# Substitutions in a minibinder directed at Variovorax TusA

The target was the sulfurtransferase TusA from Variovorax, a member of a family of small sulfur-carrier proteins.

Target sequence: MSDPHAAFLPARPAPTADGVDDSHGPALRIDTRGMHCPQPMLRLRKAIARSAPGRLLVLAVDDPVAFESLADALPALPVQLLGSQRDGACRIYTLLRR

Starting binder sequence: SNNLSESELADLIVKEMEEEASKHIEEKEKEGKKEVVEKLKKFRSAVAASKELLKEMSPEEQEETYKEFKATLRKQAALQ

The site on the target comprised a loop (His36, Cys37 and Pro38) and two helical stretches. The first, largely basic and hydrophobic, contributed Gln39, Met41, Leu42, Arg43, Arg45 and Lys46. The second, more acidic, contributed Val65, Glu68, Ser69, Asp72 and Ala73.

The starting design was an 80-residue helical minibinder that could not be placed reliably on the target. Each variant was made from, and compared with, the best design up to that point, termed the working design. Substitutions always refer to the binder. All structures, and all effects on binding, were computed rather than measured.

## 1. K42N/S50N

The K42N/S50N variant was predicted to weaken binding. Both substitutions lay in binder helix 2, where one removed a positive charge and the other exchanged a small hydroxyl side chain for a larger amide. Neither the variant nor the starting design had a dependable binding mode, so contacts could not explain the result.

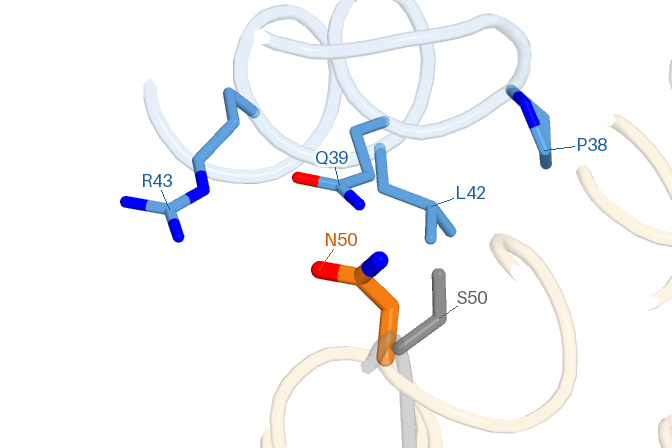
The S50N substitution, with the old side chain in gray, the new one in orange, and target Pro38, Gln39, Leu42 and Arg43 in blue. In every panel, a dashed line is a polar contact in that particular model; the text goes by what most predictions agree on, which may be fewer bonds.

## 2. A46L/E68Y

A46L/E68Y was predicted to be deleterious. It enlarged a small side chain in binder helix 2 and replaced an acidic residue in helix 3 with an aromatic one. The position of the binder remained uncertain, and the effects of added bulk and lost charge could not be separated.

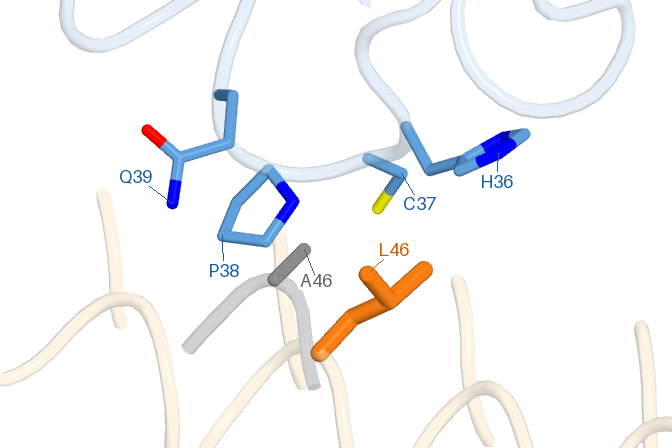
A46L, shown with target His36, Cys37, Pro38 and Gln39.

## 3. K42R

The single substitution K42R was predicted to be neutral and was not retained. Arginine preserved the positive charge and long reach of lysine in binder helix 2, which may be why little changed. The complex was still too poorly defined for contacts to be assigned.

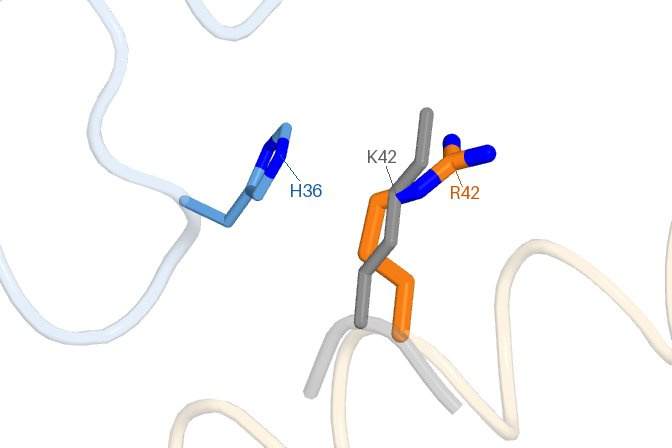
K42R, shown with target His36.

## 4. L53Q

L53Q was expected to hurt binding. It replaced a hydrophobic side chain in binder helix 2 with a polar one of similar size. The loss of nonpolar surface was a possible cause, although no trustworthy model of the complex was available to support this.

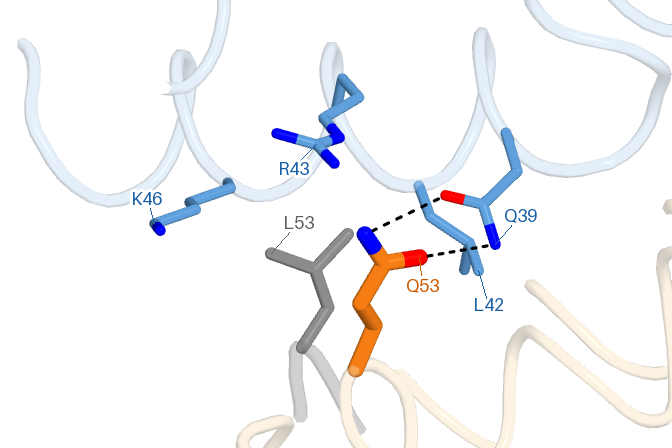
L53Q alongside target Gln39, Leu42, Arg43 and Lys46.

## 5. A46D

Weaker binding was predicted for A46D. Aspartate is larger than alanine, carries a negative charge and is less favorable within a helix. With the binding mode unresolved, it was unclear which of these properties mattered at this position in binder helix 2.

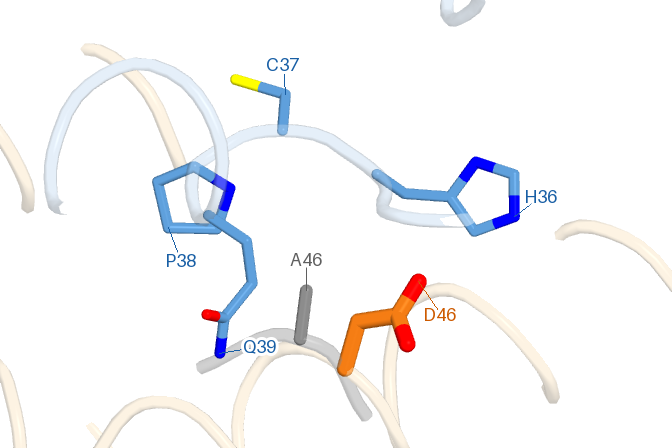
A46D, shown with target His36, Cys37, Pro38 and Gln39.

## 6. S50H/T65F

The S50H/T65F pair was predicted to be deleterious. Two small hydroxyl-bearing residues, in binder helices 2 and 3 respectively, gave way to bulky rings. Either ring might have been hard to accommodate, but the variant had no settled placement from which to judge.

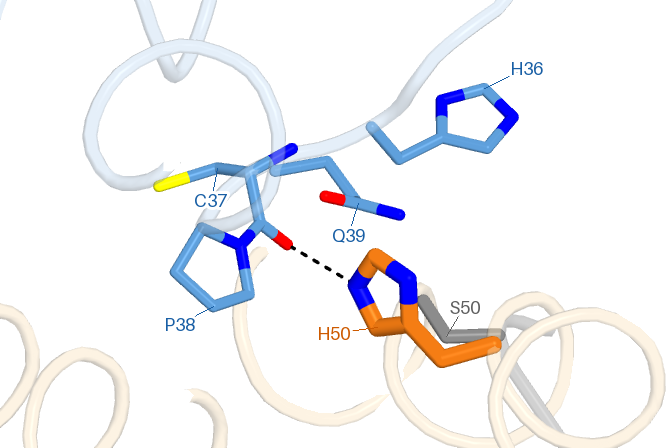
S50H with target His36, Cys37, Pro38 and Gln39, the previous binder being superimposed on the new pose.

## 7. S50M/K75R

S50M/K75R was predicted to weaken binding, leaving the starting sequence as the working design. It introduced a long nonpolar side chain into binder helix 2 and exchanged one basic residue for another in helix 3. Contacts again could not be assigned. Asparagine, histidine and methionine at binder position 50 had each appeared in a poorer variant, though always with a second substitution.

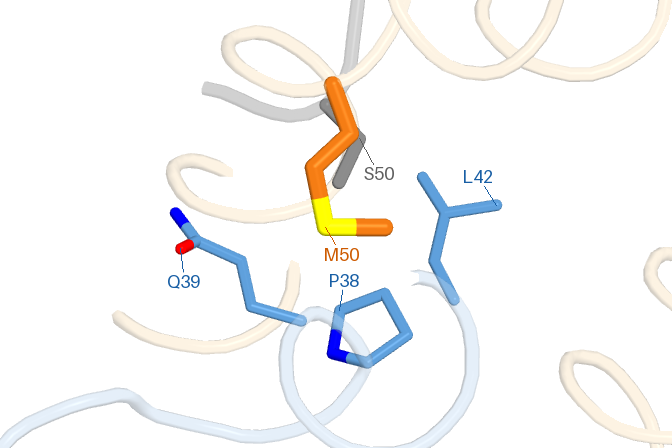
S50M alongside target Pro38, Gln39 and Leu42.

## 8. F69M

F69M was predicted to strengthen binding greatly, and this variant became the working design. The binder now took up a well-defined position, with its Met69, in helix 3, resting against Pro38 of the target loop.

Because the substitution was made alone, the gain could be attributed to it. Methionine is hydrophobic like phenylalanine but slimmer and more flexible, and it may have fitted against the proline where a rigid aromatic ring could not. This remained an inference, since the contacts of binder Phe69 had never been reliably defined.

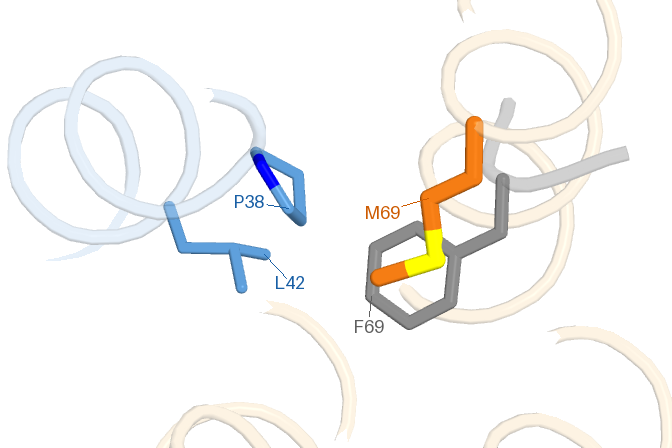
F69M, shown with target Pro38 and Leu42.

## 9. E56L/K75R

The E56L/K75R variant was expected to hurt binding and was set aside. In the working design, Glu56 in binder helix 2 formed a salt bridge with target Lys46, whereas the uncharged leucine only grazed that residue. Lys75 in binder helix 3 had formed salt bridges with target Glu68 and Asp72. Arginine kept the bridge to target Asp72 and still lay against target Glu68, but no longer paired with its charge.

Both substitutions thus reduced charge pairing across the interface. That probably accounted for the outcome, although the share of each was unknown.

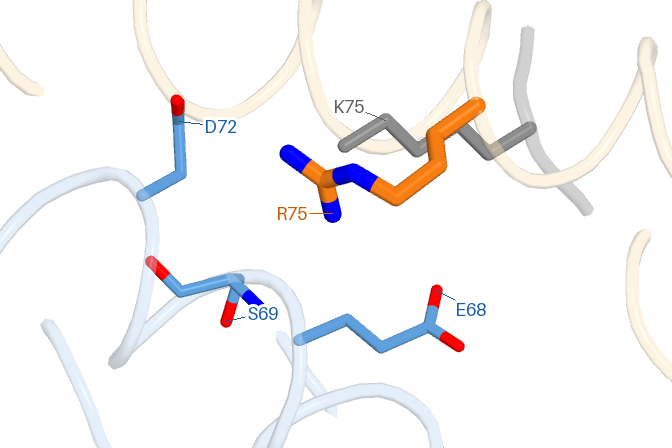
K75R alongside target Glu68, Ser69 and Asp72.

## 10. A46R/L54F

A46R/L54F was predicted to be strongly deleterious. Before the change, binder Ala46 lay against target His36 and binder Leu54 against target Leu42. With both helix 2 residues enlarged, the binder could no longer be positioned with confidence.

Crowding of the target loop by arginine would be consistent with the poorer variants carrying leucine or aspartate at binder position 46. The new phenylalanine could also have disturbed the fit around target Leu42.

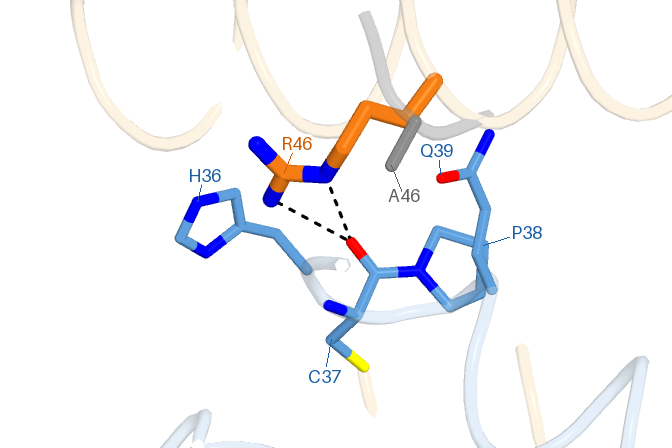
A46R, shown with target His36, Cys37, Pro38 and Gln39.

## 11. M57F/P59K

M57F/P59K was predicted to be beneficial, and both substitutions joined F69M in the working design. Binder Met57, in the loop between helices 2 and 3, had contacted target Leu42 and Arg45. Phenylalanine kept these contacts and also reached target Lys46. Binder position 59, at the start of helix 3, made no persistent contact with the target as either proline or lysine.

An aromatic ring offers a broad surface to leucine and to the aliphatic stems of arginine and lysine, which could explain the gain. An indirect contribution from P59K could not be excluded. The improvement came despite the loss of a backbone hydrogen bond from binder Ala49 to target Gln39, and of packing between binder Leu53 and target Arg43.

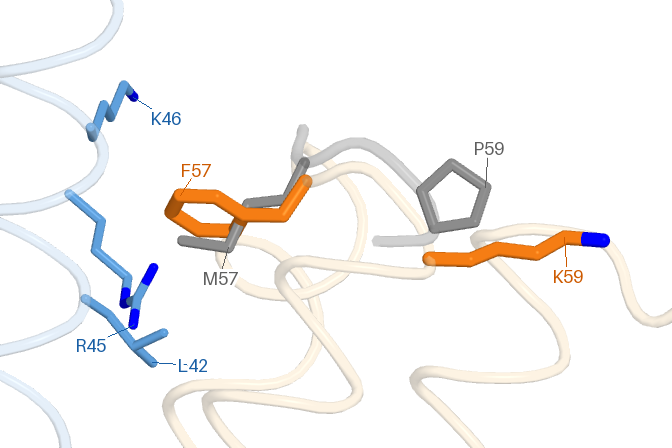
M57F and P59K, shown with target Leu42, Arg45 and Lys46.

## 12. V47L/E61K

For V47L/E61K, binding was predicted to weaken sharply. Binder position 47, in helix 2, packed against target Pro38 as either valine or leucine. Glu61 in binder helix 3 had no lasting contact with the target, while its lysine replacement brushed target Arg45. Elsewhere, binder Leu53 regained its contact with target Arg43.

These modest changes did not readily explain so large an effect. The charge reversal may have introduced repulsion near the basic target helix, or leucine may have fitted poorly beside the target loop.

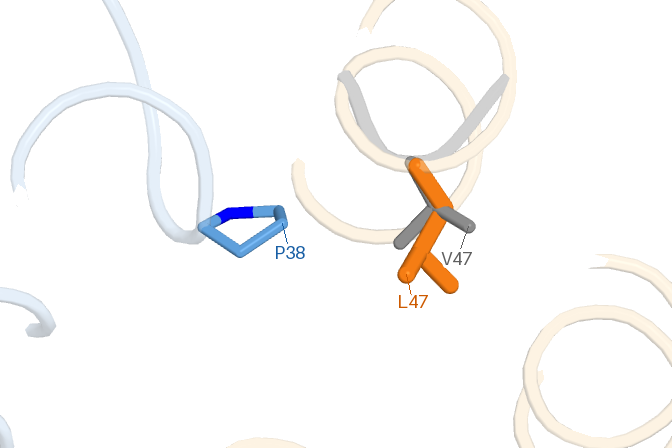
V47L alongside target Pro38.

## 13. A46G/T65I

A46G/T65I was expected to help binding, and both substitutions were carried into the working design. Binder Ala46 had packed against target His36, whereas glycine made only glancing contact along target His36, Cys37, Pro38 and Gln39. In helix 3, binder Thr65 had contacted target Leu42, and isoleucine extended this packing to target Arg45. A contact between binder Thr72 and target Cys37 was lost.

Isoleucine retains the branched shape of threonine but is wholly nonpolar, which plausibly suited the surface around target Leu42. Glycine usually costs helix stability, but here it may have left more room for the target loop. Neither substitution was examined alone, so the gain belonged to the pair.

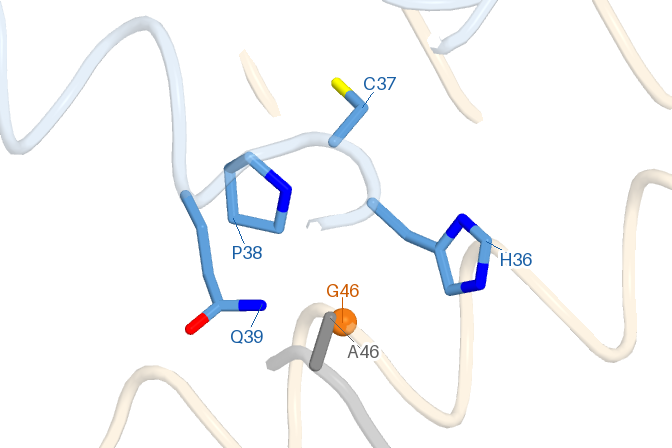
A46G, shown with target His36, Cys37, Pro38 and Gln39.

## 14. V47N

V47N was predicted to leave binding essentially unchanged and was not adopted. In this working design, binder Val47 only skimmed target Cys37 and Pro38, and asparagine did the same. Tolerance of a polar replacement suggested that a hydrophobic side chain contributed little here, at least next to binder Gly46.

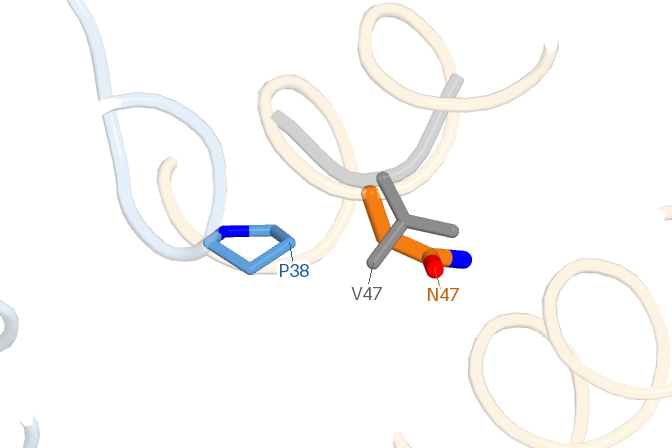
V47N, shown with target Pro38.

## 15. S50W

S50W was predicted to weaken binding severely. Binder Ser50 had made only light contact with target Pro38, Gln39 and Leu42. Tryptophan formed a hydrogen bond with target Gln39 and pressed against target Gln39, Leu42 and Arg43.

More extensive contact therefore did not produce a better design. The indole may have been too large for the space between binder helix 2 and the target, compromising the surrounding fit. A preference for a small residue would also agree with the earlier paired substitutions at this position.

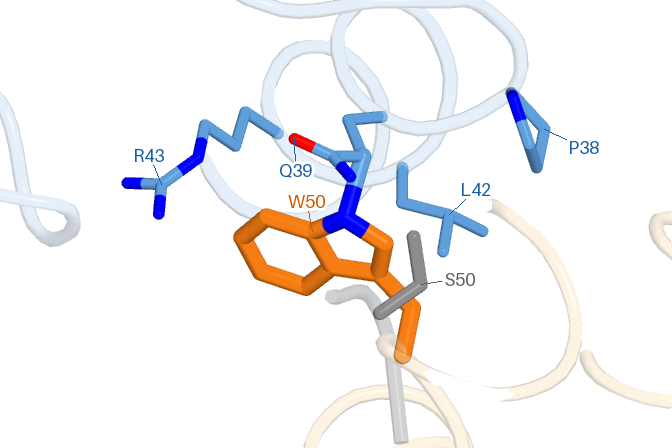
S50W alongside target Pro38, Gln39, Leu42 and Arg43.

## 16. L53E/F57Y

The L53E/F57Y variant was predicted to be neutral, and the working design was kept. Binder Leu53 had packed against target Leu42 and Lys46. Glutamate preserved this packing and added salt bridges to target Arg43 and Lys46. At binder position 57, tyrosine retained the packing of phenylalanine against target Leu42 and Arg45, lost that against target Lys46, and formed hydrogen bonds with the backbone of target Leu42 and Lys46.

The new polar interactions may only have repaid the cost of removing those groups from water. Charge pairing could also explain why glutamate was tolerated where uncharged glutamine had not been, although the different background and the accompanying F57Y limited that comparison.

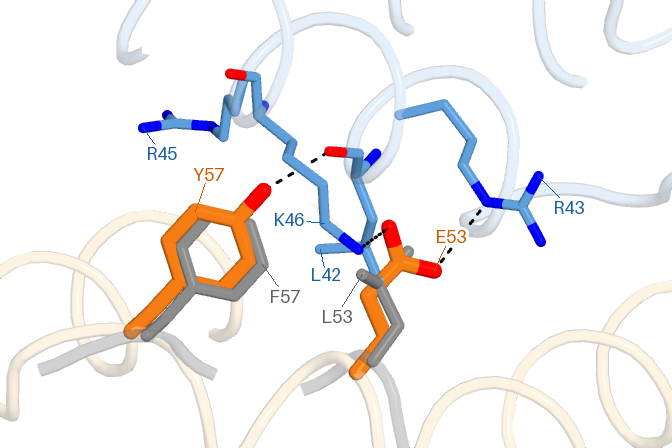
L53E and F57Y, shown with target Leu42, Arg43, Arg45 and Lys46.

## Final design and interface preferences

The best design was variant 13, which carried A46G/M57F/P59K/T65I/F69M relative to the start. It was predicted to bind far better than the starting design, and its interface was modelled with confidence.

Final binder sequence: SNNLSESELADLIVKEMEEEASKHIEEKEKEGKKEVVEKLKKFRSGVAASKELLKEFSKEEQEEIYKEMKATLRKQAALQ

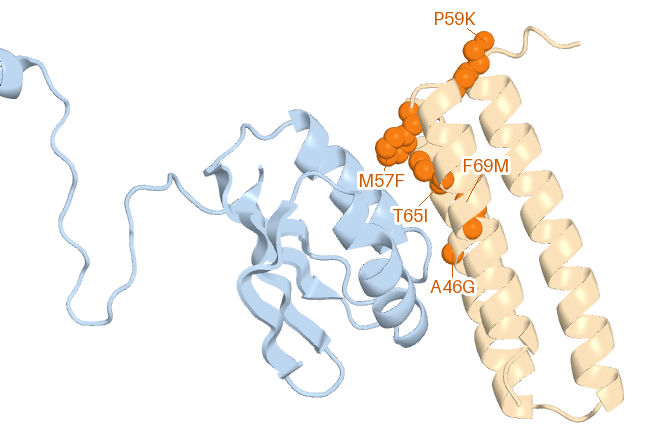
The whole final complex, with the target in pale blue, the binder in pale orange and the side chains that differ from the start as orange spheres.

The predictions favored a binder that met the target loop without excess bulk. The clearest preference was for flexible, hydrophobic methionine over phenylalanine at binder position 69, against target Pro38. Binder Lys42 and Phe43 lay against target His36 and Cys37, respectively. Small residues were favored nearby, with glycine or alanine at binder position 46 and serine at position 50.

On the basic target helix, the favored arrangement was a hydrophobic cluster of binder Leu53, Phe57 and Ile65 around target Leu42, although glutamate at 53 together with tyrosine at 57 was tolerated. Complementary charges bordered this cluster: binder Glu56 paired with target Lys46, and binder Glu64 and Glu68 with target Arg45. On the acidic helix, binder Lys75 paired with target Asp72, and binder Gln76 rested against target Val65.

The predictions argued against larger side chains at binder positions 46 and 50, and against glutamine at 53. On the evidence of paired substitutions only, they also disfavored giving up interfacial salt bridges, and combining leucine at binder position 47 with a positive charge at 61, near target Arg45.